The target is a carboxymuconolactone decarboxylase-like domain-containing protein from Aspergillus, and the sequence used here may cover only one domain of it. The site is a helical surface that mixes hydrophobic, polar and charged side chains. The binder is a nanobody (VHH) of 114 residues.

Target sequence: MSRFPAIPPDQQTAEQSLVEPSARHIFSHLPPEVQWQGSSGVILGPYSPLYYTPSIIKPWFSFAYSIGSQPHVTAREKELAILATLAEHKAPYVQYAHSHSARAAGFSQEQIAQALQGQQQQPPAGLSDAEQAVYMAALAMARSRGPISTEDFDTAVAALGREKVAELAHVVGGYMYVCLLSNLANEEVPDGGVVGEEDGRVDE

Starting binder: QVQLVESGGGLVQVGGSLRLSCVVSGSDDTLFLIGWYRQAPGKRREMVADIFFDGGTSYAGSVKGRFTISRDNAKKTSYLQMNNVKPEDTGVYYCRLLDDGDYWGQGTQVTVSS

The two are predicted to dock like this:
Amino acid sequence: MSRFPAIPPDQQTAEQSLVEPSARHIFSHLPPEVQWQGSSGVILGPYSPLYYTPSIIKPWFSFAYSIGSQPHVTAREKELAILATLAEHKAPYVQYAHSHSARAAGFSQEQIAQALQGQQQQPPAGLSDAEQAVYMAALAMARSRGPISTEDFDTAVAALGREKVAELAHVVGGYMYVCLLSNLANEEVPDGGVVGEEDGRVDE
Amino acid sequence: QVQLVESGGGLVQVGGSLRLSCVVSGSDDTLFLIGWYRQAPGKRREMVADIFFDGGTSYAGSVKGRFTISRDNAKKTSYLQMNNVKPEDTGVYYCRLLDDGDYWGQGTQVTVSS
């Protein structure tokens, strides 16, 4: 049973009515095989709790959209930062969805599995220098429990520049929030399987 | 005090084009989500197209590739460009603003004739 049950459309406030079309818009940019609506009529991932905090809905989606349109981080770099965040802040549905997005961005299943392991000395094989720096910076941010060290900061800025480092912080922080909401909601993960690192498919 | 006024409806021949406009007044902020809906006689009101404040769009399958939604934030106006219209496009077209409130216009009639 859903922890945050669906609200019938005719009982939603104006702000609540924004959640489904806004989520559909986000999912329209993901591979079409990514399922985002569950058997109980709830929206999977981080979205079902949002119905219970109406004043957060608009700013939450505005921020989510802004992360996706940042000018310096590429689509591949964004997915790497998300996978690094998932390595630290496990979230089964988010991992399911973004394993598919990472595959669509051209990462192999092996690279995705390596990224999800979160080992600083073994980042995914076959990354460009910039991509490797992105992954390592994102992992350091995701793990931080206090200030980012001067060494980690200087290394990231030297490789990527301040604009991209700041954009990565928004991706990492945004996906820590997404993971928290998704884990709080604990909605089902499609296809009955564990998320995508070695086998997110049921076709075998 | 938020008001939505549609215009541009009328009679159009099959295969023709028509452009609807929706002017929003009384809003003080972002027009977060503007939608166009239609209702044919004897049928339920259905979504036609949506456009978000950032320009992102969605379309019903029945109109995809034929209709284009757009917005002009400076004029607080949304447009629905209807191309290659079909008899099933006949109906009353409503503009909707979904933001802090849920607001509807009065509708504009579109009639597709052969």

Every structure and outcome below reflects how a prediction model sees the interface, and none is a laboratory measurement. Numbering runs sequentially along each chain and follows no antibody scheme.

At the start, binder Phe32 in CDR1 lies against target Leu18 and Lys58, and binder Leu33 against target Leu18 and Pro21. In CDR2, Phe52 covers target Pro21, Ser22, His25 and Tyr65, while Phe53 meets target Ser62 and Tyr65. In CDR3, Leu98 rests on target Ala14, Ser17 and Leu18, and Asp102 on target Ala14. Binder Asp99 and Asp100 form salt bridges with target Lys58, though Asp100 also sits near the like charge of target Glu15. Each trial is made from, and compared with, the best design so far, called the parent.

Trial 1. With Phe32Arg, predicted binding weakens sharply. The parent's ring lies against target Leu18 and Lys58, whereas the variant cannot be placed reliably on the target. Arginine probably suits this spot poorly because it gives up hydrophobic packing and brings a positive charge next to a lysine.

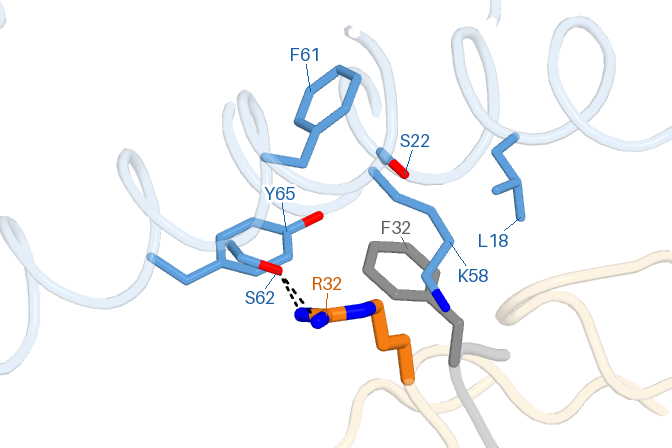
Phe32Arg, with the old side chain in gray, the new one in orange, and target residues including Leu18 and Lys58 in blue. Throughout, dashed lines are the polar contacts of just the one model drawn; the discussion ignores those that don't recur across predictions.

Trial 2. Phe32Ala with Thr57Gln is predicted to be much weaker than the parent. No dependable binding geometry emerges. Alanine is probably too short to replace the ring against target Leu18 and Lys58, while Thr57 in CDR2 only grazes target His25. That makes the lost ring the likelier cause, although the substitutions are not separated.

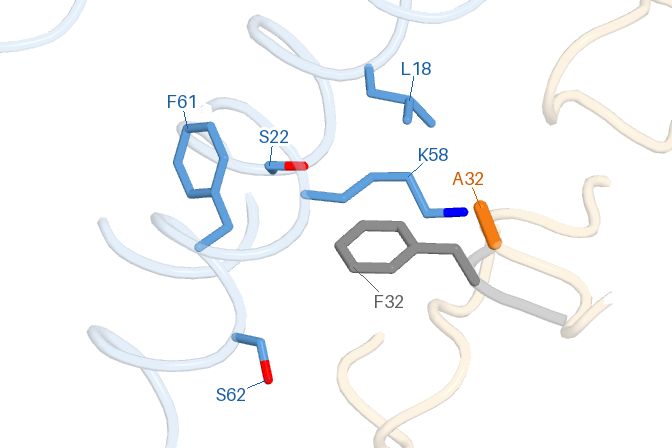
Phe32Ala, shown with target Leu18, Ser22, Lys58, Phe61 and Ser62.

Trial 3. Carrying Thr57Leu, the binder is expected to hold the target more loosely. Threonine brushes target His25, and leucine makes similarly faint contact with target His25 and Ser28. The larger hydrophobic group finds little to bury itself against, but the contacts do not clearly explain the loss.

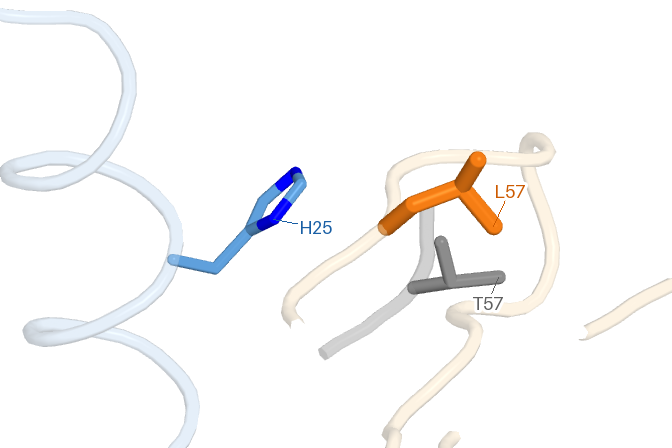
Thr57Leu beside target His25.

Trial 4. For Phe53Trp with Asp102Val, the computed verdict is strongly detrimental. Tryptophan keeps the contact with target Ser62 but loses target Tyr65. Valine sits on target Ala14 as the aspartate does, and binder Asp29 gains a salt bridge to target Lys58. The bulkier ring may fit poorly, but either substitution could be responsible.

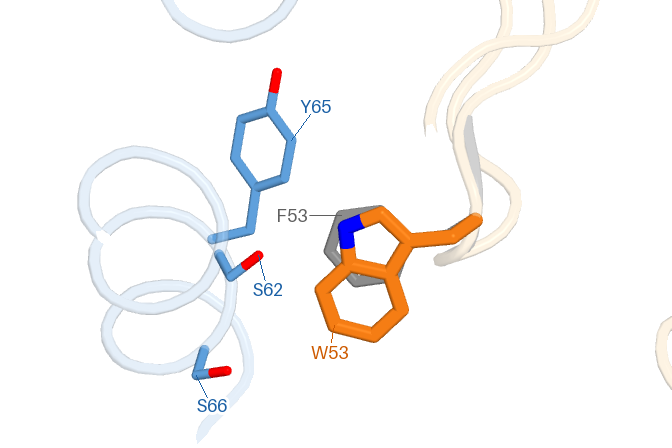
Phe53Trp with target Ser62, Tyr65 and Ser66.

Trial 5. Once Phe52Ser and Asp99Arg are introduced, the nanobody becomes a much weaker binder in the prediction. Its placement on the target is uncertain. Serine is unlikely to cover the patch around target Pro21 and His25 as the ring does, and arginine reverses the charge that pairs with target Lys58. Either could account for the result.

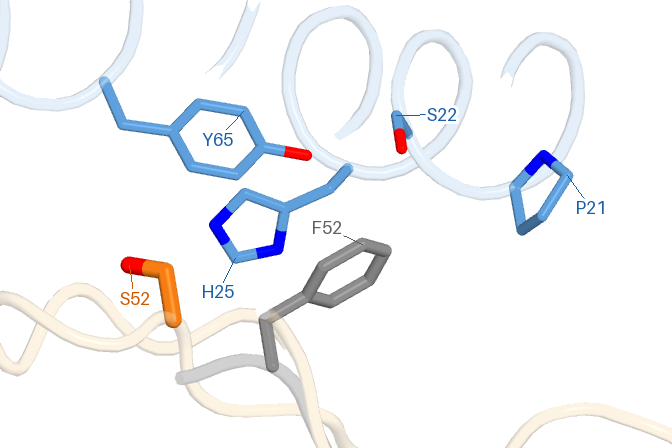
Phe52Ser with target Pro21, Ser22, His25 and Tyr65.

Trial 6. Built into the parent, Asp54Tyr tightens predicted binding. The aspartate in CDR2 hardly reaches target Tyr65, whereas tyrosine lies against it and also hydrogen bonds to it through the binder backbone. Binder Phe53 loses its contact with target Ser62, a cost apparently outweighed by the aromatic packing and the new bond. This variant becomes the parent.

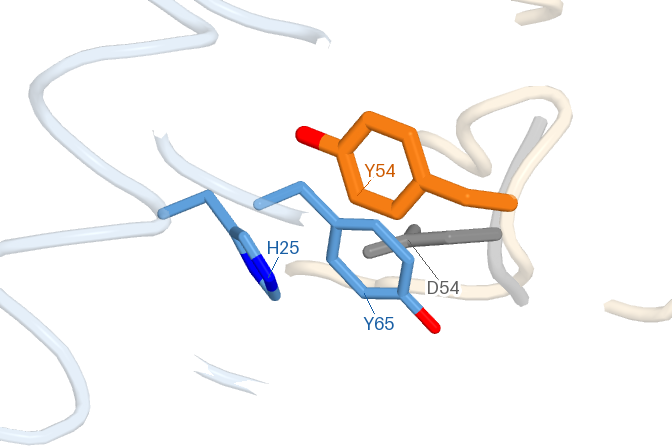
Asp54Tyr with target His25 and Tyr65.

Trial 7. With Phe52His and Asp99His, modelled binding weakens greatly. There is no trustworthy complex from which to read new contacts. Histidine is more polar than the phenylalanine that covers target Pro21, Ser22 and His25, and it cannot supply the negative charge that Asp99 offers target Lys58. Both changes plausibly hurt.

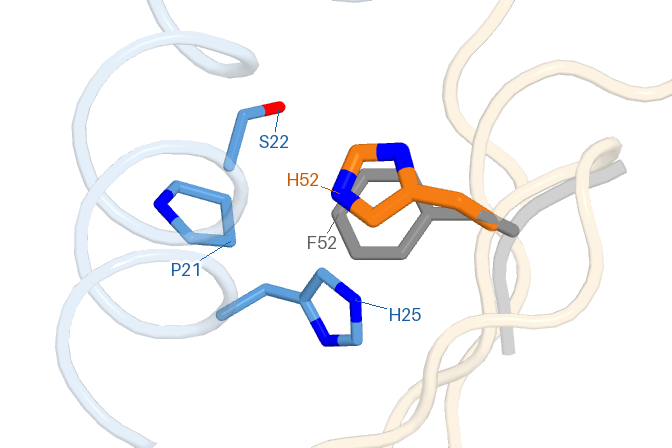
Phe52His with target Pro21, Ser22 and His25.

Trial 8. Tyr54His with Leu98Arg is predicted to be stronger than the parent. His54 stays against target Tyr65, without the backbone hydrogen bond. Arg98 gives up leucine's packing on target Ala14 and Ser17, keeps target Leu18, and hydrogen bonds to the backbone of target Ser17. Arginine can do both jobs because it has an aliphatic stem and a hydrogen-donating tip, though this trial alone cannot assign the credit. Both substitutions are carried forward.

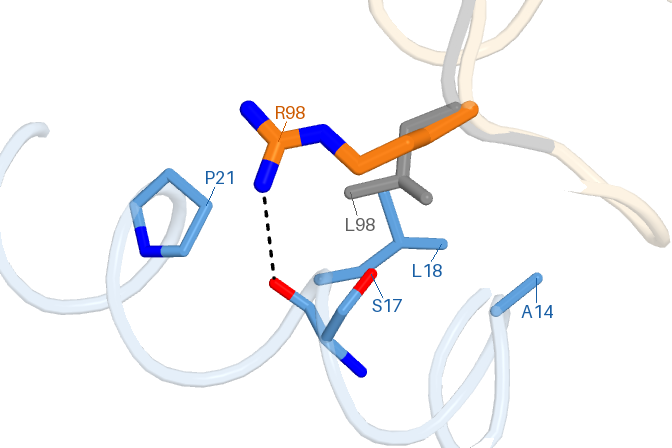
Leu98Arg with target Ala14, Ser17, Leu18 and Pro21.

Trial 9. Carrying His54Leu and Gly56Phe, the binder is expected to hold the target far more loosely. Leu54 still meets target Tyr65. Where glycine only skims target His25, Phe56 presses against target His25 and Tyr65, and binder Phe52 also reaches that tyrosine. However, the parent's hydrogen bond from the Thr57 backbone to target His25 disappears. A bulky residue in place of glycine may distort CDR2 at a cost greater than the added packing repays.

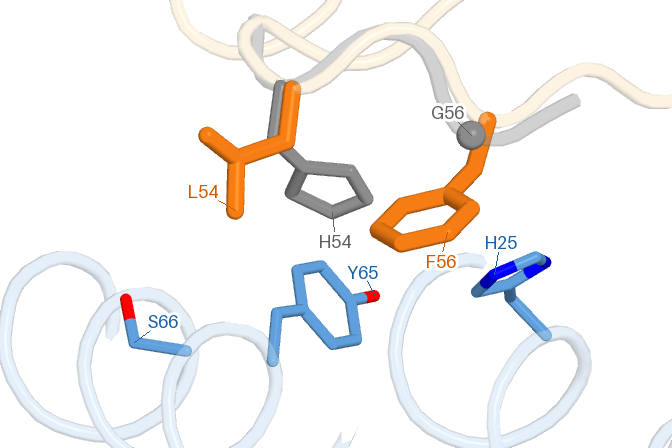
His54Leu and Gly56Phe with target His25, Tyr65 and Ser66.

Trial 10. For Phe32Leu with Arg98Leu, the computed effect is highly detrimental. The binder shifts on the target. Leu32 touches target Lys58 and Ser62 but no longer target Leu18, while Leu98 lies on target Leu18 and Pro21 without the bond to target Ser17. Binder Leu33 moves from target Leu18 and Pro21 to His25, and binder Phe52 leaves target Pro21. New polar links, from binder Asp29 to target Lys58 and from binder Asp50 to target His25, apparently fail to make up for the disturbed packing.

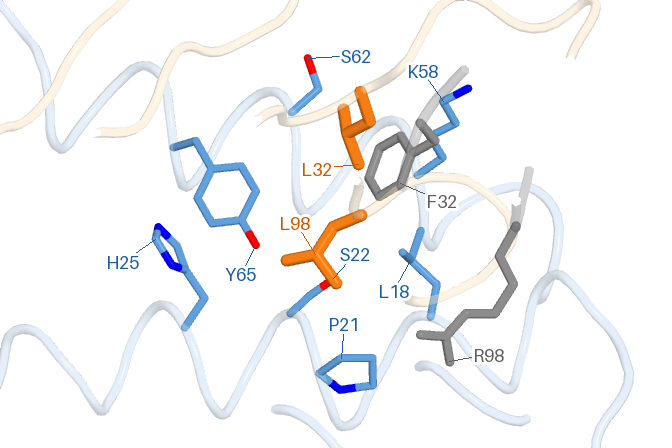
Phe32Leu and Arg98Leu with target residues including Leu18, Pro21, His25, Lys58 and Ser62.

Trial 11. Once Asp100Leu is introduced, the nanobody is predicted to be a weaker binder. Leucine removes the like charge near target Glu15, but also the salt bridge to target Lys58, and makes only glancing contact with these residues and target Ala14. The attraction seems to be worth more than the repulsion costs.

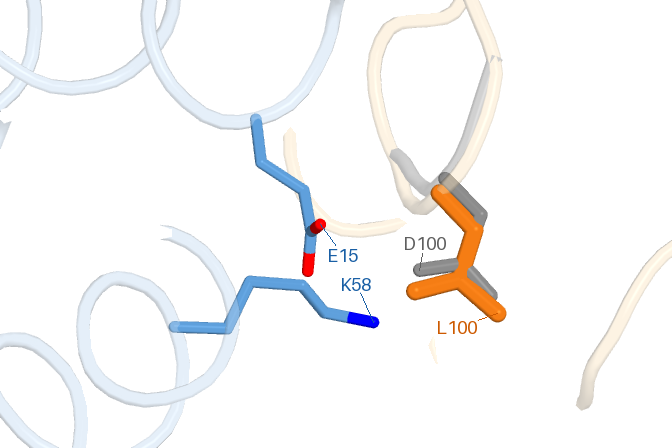
Asp100Leu with target Glu15 and Lys58.

Trial 12. Built into the parent on its own, Arg98Leu loosens predicted binding. Leucine again rests on target Ala14, Ser17 and Leu18, and binder Phe52 regains target Tyr65, but the hydrogen bond to the target Ser17 backbone is gone. This isolates a benefit of Arg98, probably from that bond. The loss is smaller than in trial 10, suggesting that Phe32Leu adds harm there.

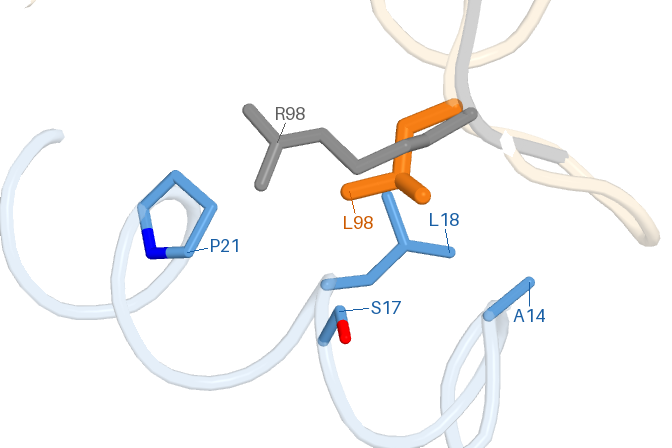
Arg98Leu with target Ala14, Ser17, Leu18 and Pro21.

Trial 13. With Phe52Arg and Asp102Trp, predicted binding falls steeply. The variant finds no convincing position on the target. Arginine puts a charge where a nonpolar ring covers target Pro21, Ser22 and His25, and tryptophan adds considerable bulk beside target Ala14. Either may disrupt the fit.

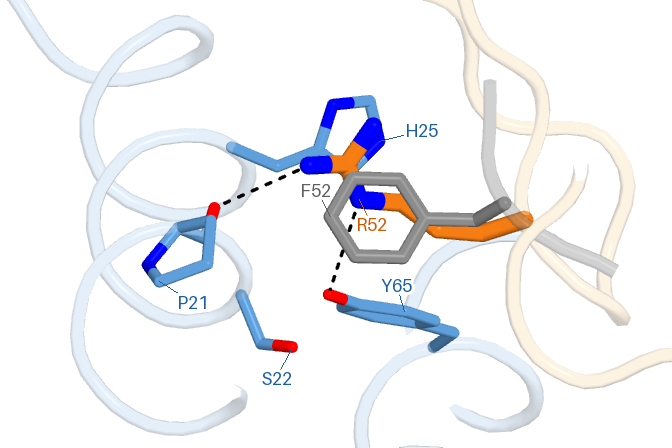
Phe52Arg with target Pro21, Ser22, His25 and Tyr65.

Trial 14. Phe53Asn with Ser58Tyr is computed to be stronger than the parent. Asn53 gives up the ring's contact with target Ser62 and finds no lasting partner. Binder Ser58 scarcely reaches target His25, whereas Tyr58 lies against target Arg24 and Ser28, extending the interface along the helix. An aromatic ring is a good partner for an arginine, so the tyrosine is the likelier contributor, but it is not tested alone. Both substitutions pass into the parent.

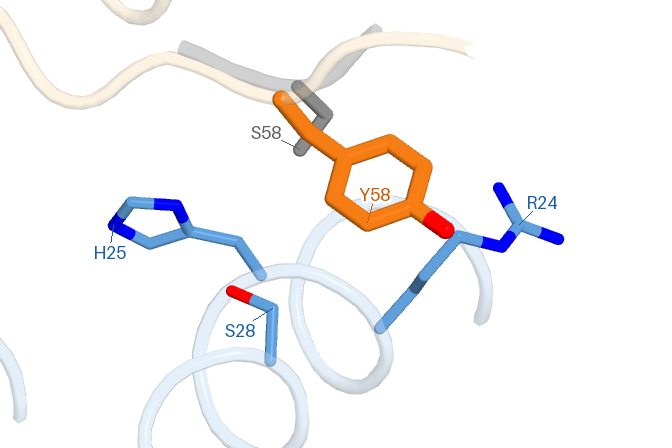
Ser58Tyr with target Arg24, His25 and Ser28.

Trial 15. Carrying Tyr58Gly and Arg98Pro, the binder is expected to hold the target much more loosely. Glycine loses the packing on target Arg24 and Ser28. Proline touches target Ala14 and Leu18 but cannot donate a hydrogen bond to target Ser17. Elsewhere, binder His54 gains contact with target His25, while binder Thr57 loses its bond to that histidine. Binder Asp100 loses its salt bridge, and binder Asp99 comes near the like charge of target Glu15. These wider changes suggest altered loop shapes.

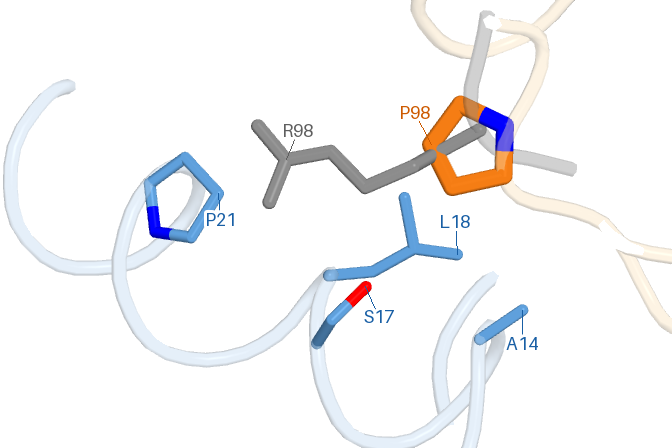
Arg98Pro with target Ala14, Ser17, Leu18 and Pro21.

Trial 16. For Gly56Ser with Asp99Lys, the predicted verdict is severely detrimental. The complex is too uncertain to show new contacts. Lysine at binder position 99 would face target Lys58 with a like charge, probably turning attraction into repulsion. Serine may also crowd the spot where glycine lightly touches target His25 and Tyr65.

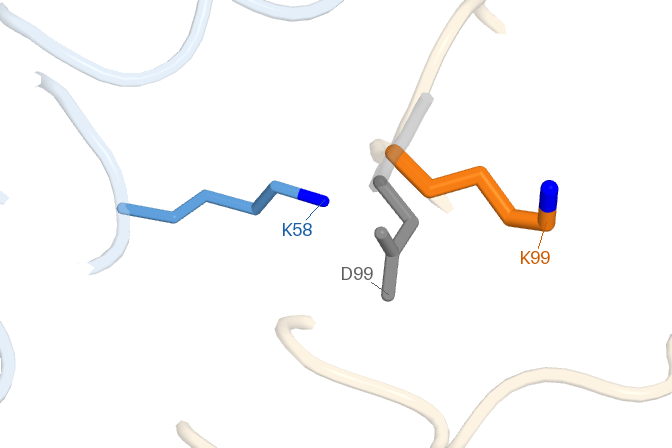
Asp99Lys near target Lys58, with the variant laid onto the parent's pose.

Trial 17. Once Phe52Leu and Asp102Tyr are introduced, the nanobody becomes a far weaker binder in the model. Tyr102 goes well beyond the aspartate's contact with target Ala14, hydrogen bonding to the backbone of target Gln12, Thr13 and Ala14 and lying against target Thr13, Ala14 and Ser17. Leu52, however, keeps target His25 while losing target Pro21 and Ser22. Also gone are the binder's Thr57 bond to target His25, its Tyr58 contact with target Ser28 and its Arg98 contact with target Leu18. Gains at the edge apparently cannot offset losses across the rest of the site.

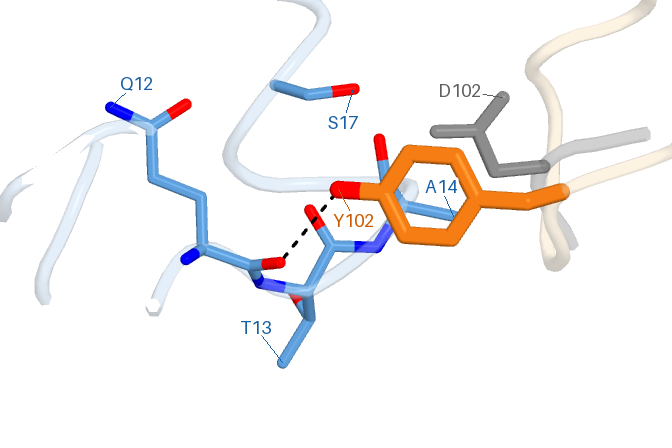
Asp102Tyr with target Gln12, Thr13, Ala14 and Ser17.

The best design overall is the variant from trial 14, which is predicted to bind far better than the start and has a confidently modelled interface. It differs from the starting binder by Phe53Asn, Asp54His, Ser58Tyr and Leu98Arg.

Final binder: QVQLVESGGGLVQVGGSLRLSCVVSGSDDTLFLIGWYRQAPGKRREMVADIFNHGGTYYAGSVKGRFTISRDNAKKTSYLQMNNVKPEDTGVYYCRLRDDGDYWGQGTQVTVSS

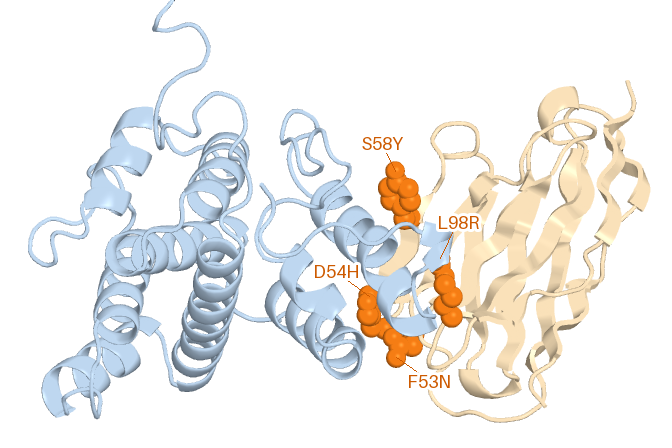
The whole final complex, with the target in pale blue, the binder in pale orange, and the side chains that differ from the start as orange spheres.

Against this target, the predictions favor an aromatic core, with binder Phe32 on target Leu18 and Lys58 and binder Phe52 on target Pro21, Ser22 and His25, alongside the hydrophobic binder Leu33. Every variant lacking either ring fares much worse, although Phe52 is only ever changed together with another residue. They also favor acidic side chains at binder positions 99 and 100 facing target Lys58, with only Asp100 tested alone, and an arginine at binder position 98 that both packs against target Leu18 and bonds to the target Ser17 backbone. In CDR2, they favor tyrosine or histidine at position 54 against target Tyr65, and tyrosine at position 58 against target Arg24 and Ser28. With that tyrosine present, the ring at binder position 53 appears dispensable.

The predictions argue against shrinking or charging the core rings and against placing a positive charge opposite target Lys58. On evidence from paired substitutions, they also suggest keeping binder Gly56 and Asp102 and avoiding proline at binder position 98. Added contacts appear to be a poor trade when they cost the packing on target Leu18 and Pro21 or the hydrogen bond from the binder Thr57 backbone to target His25.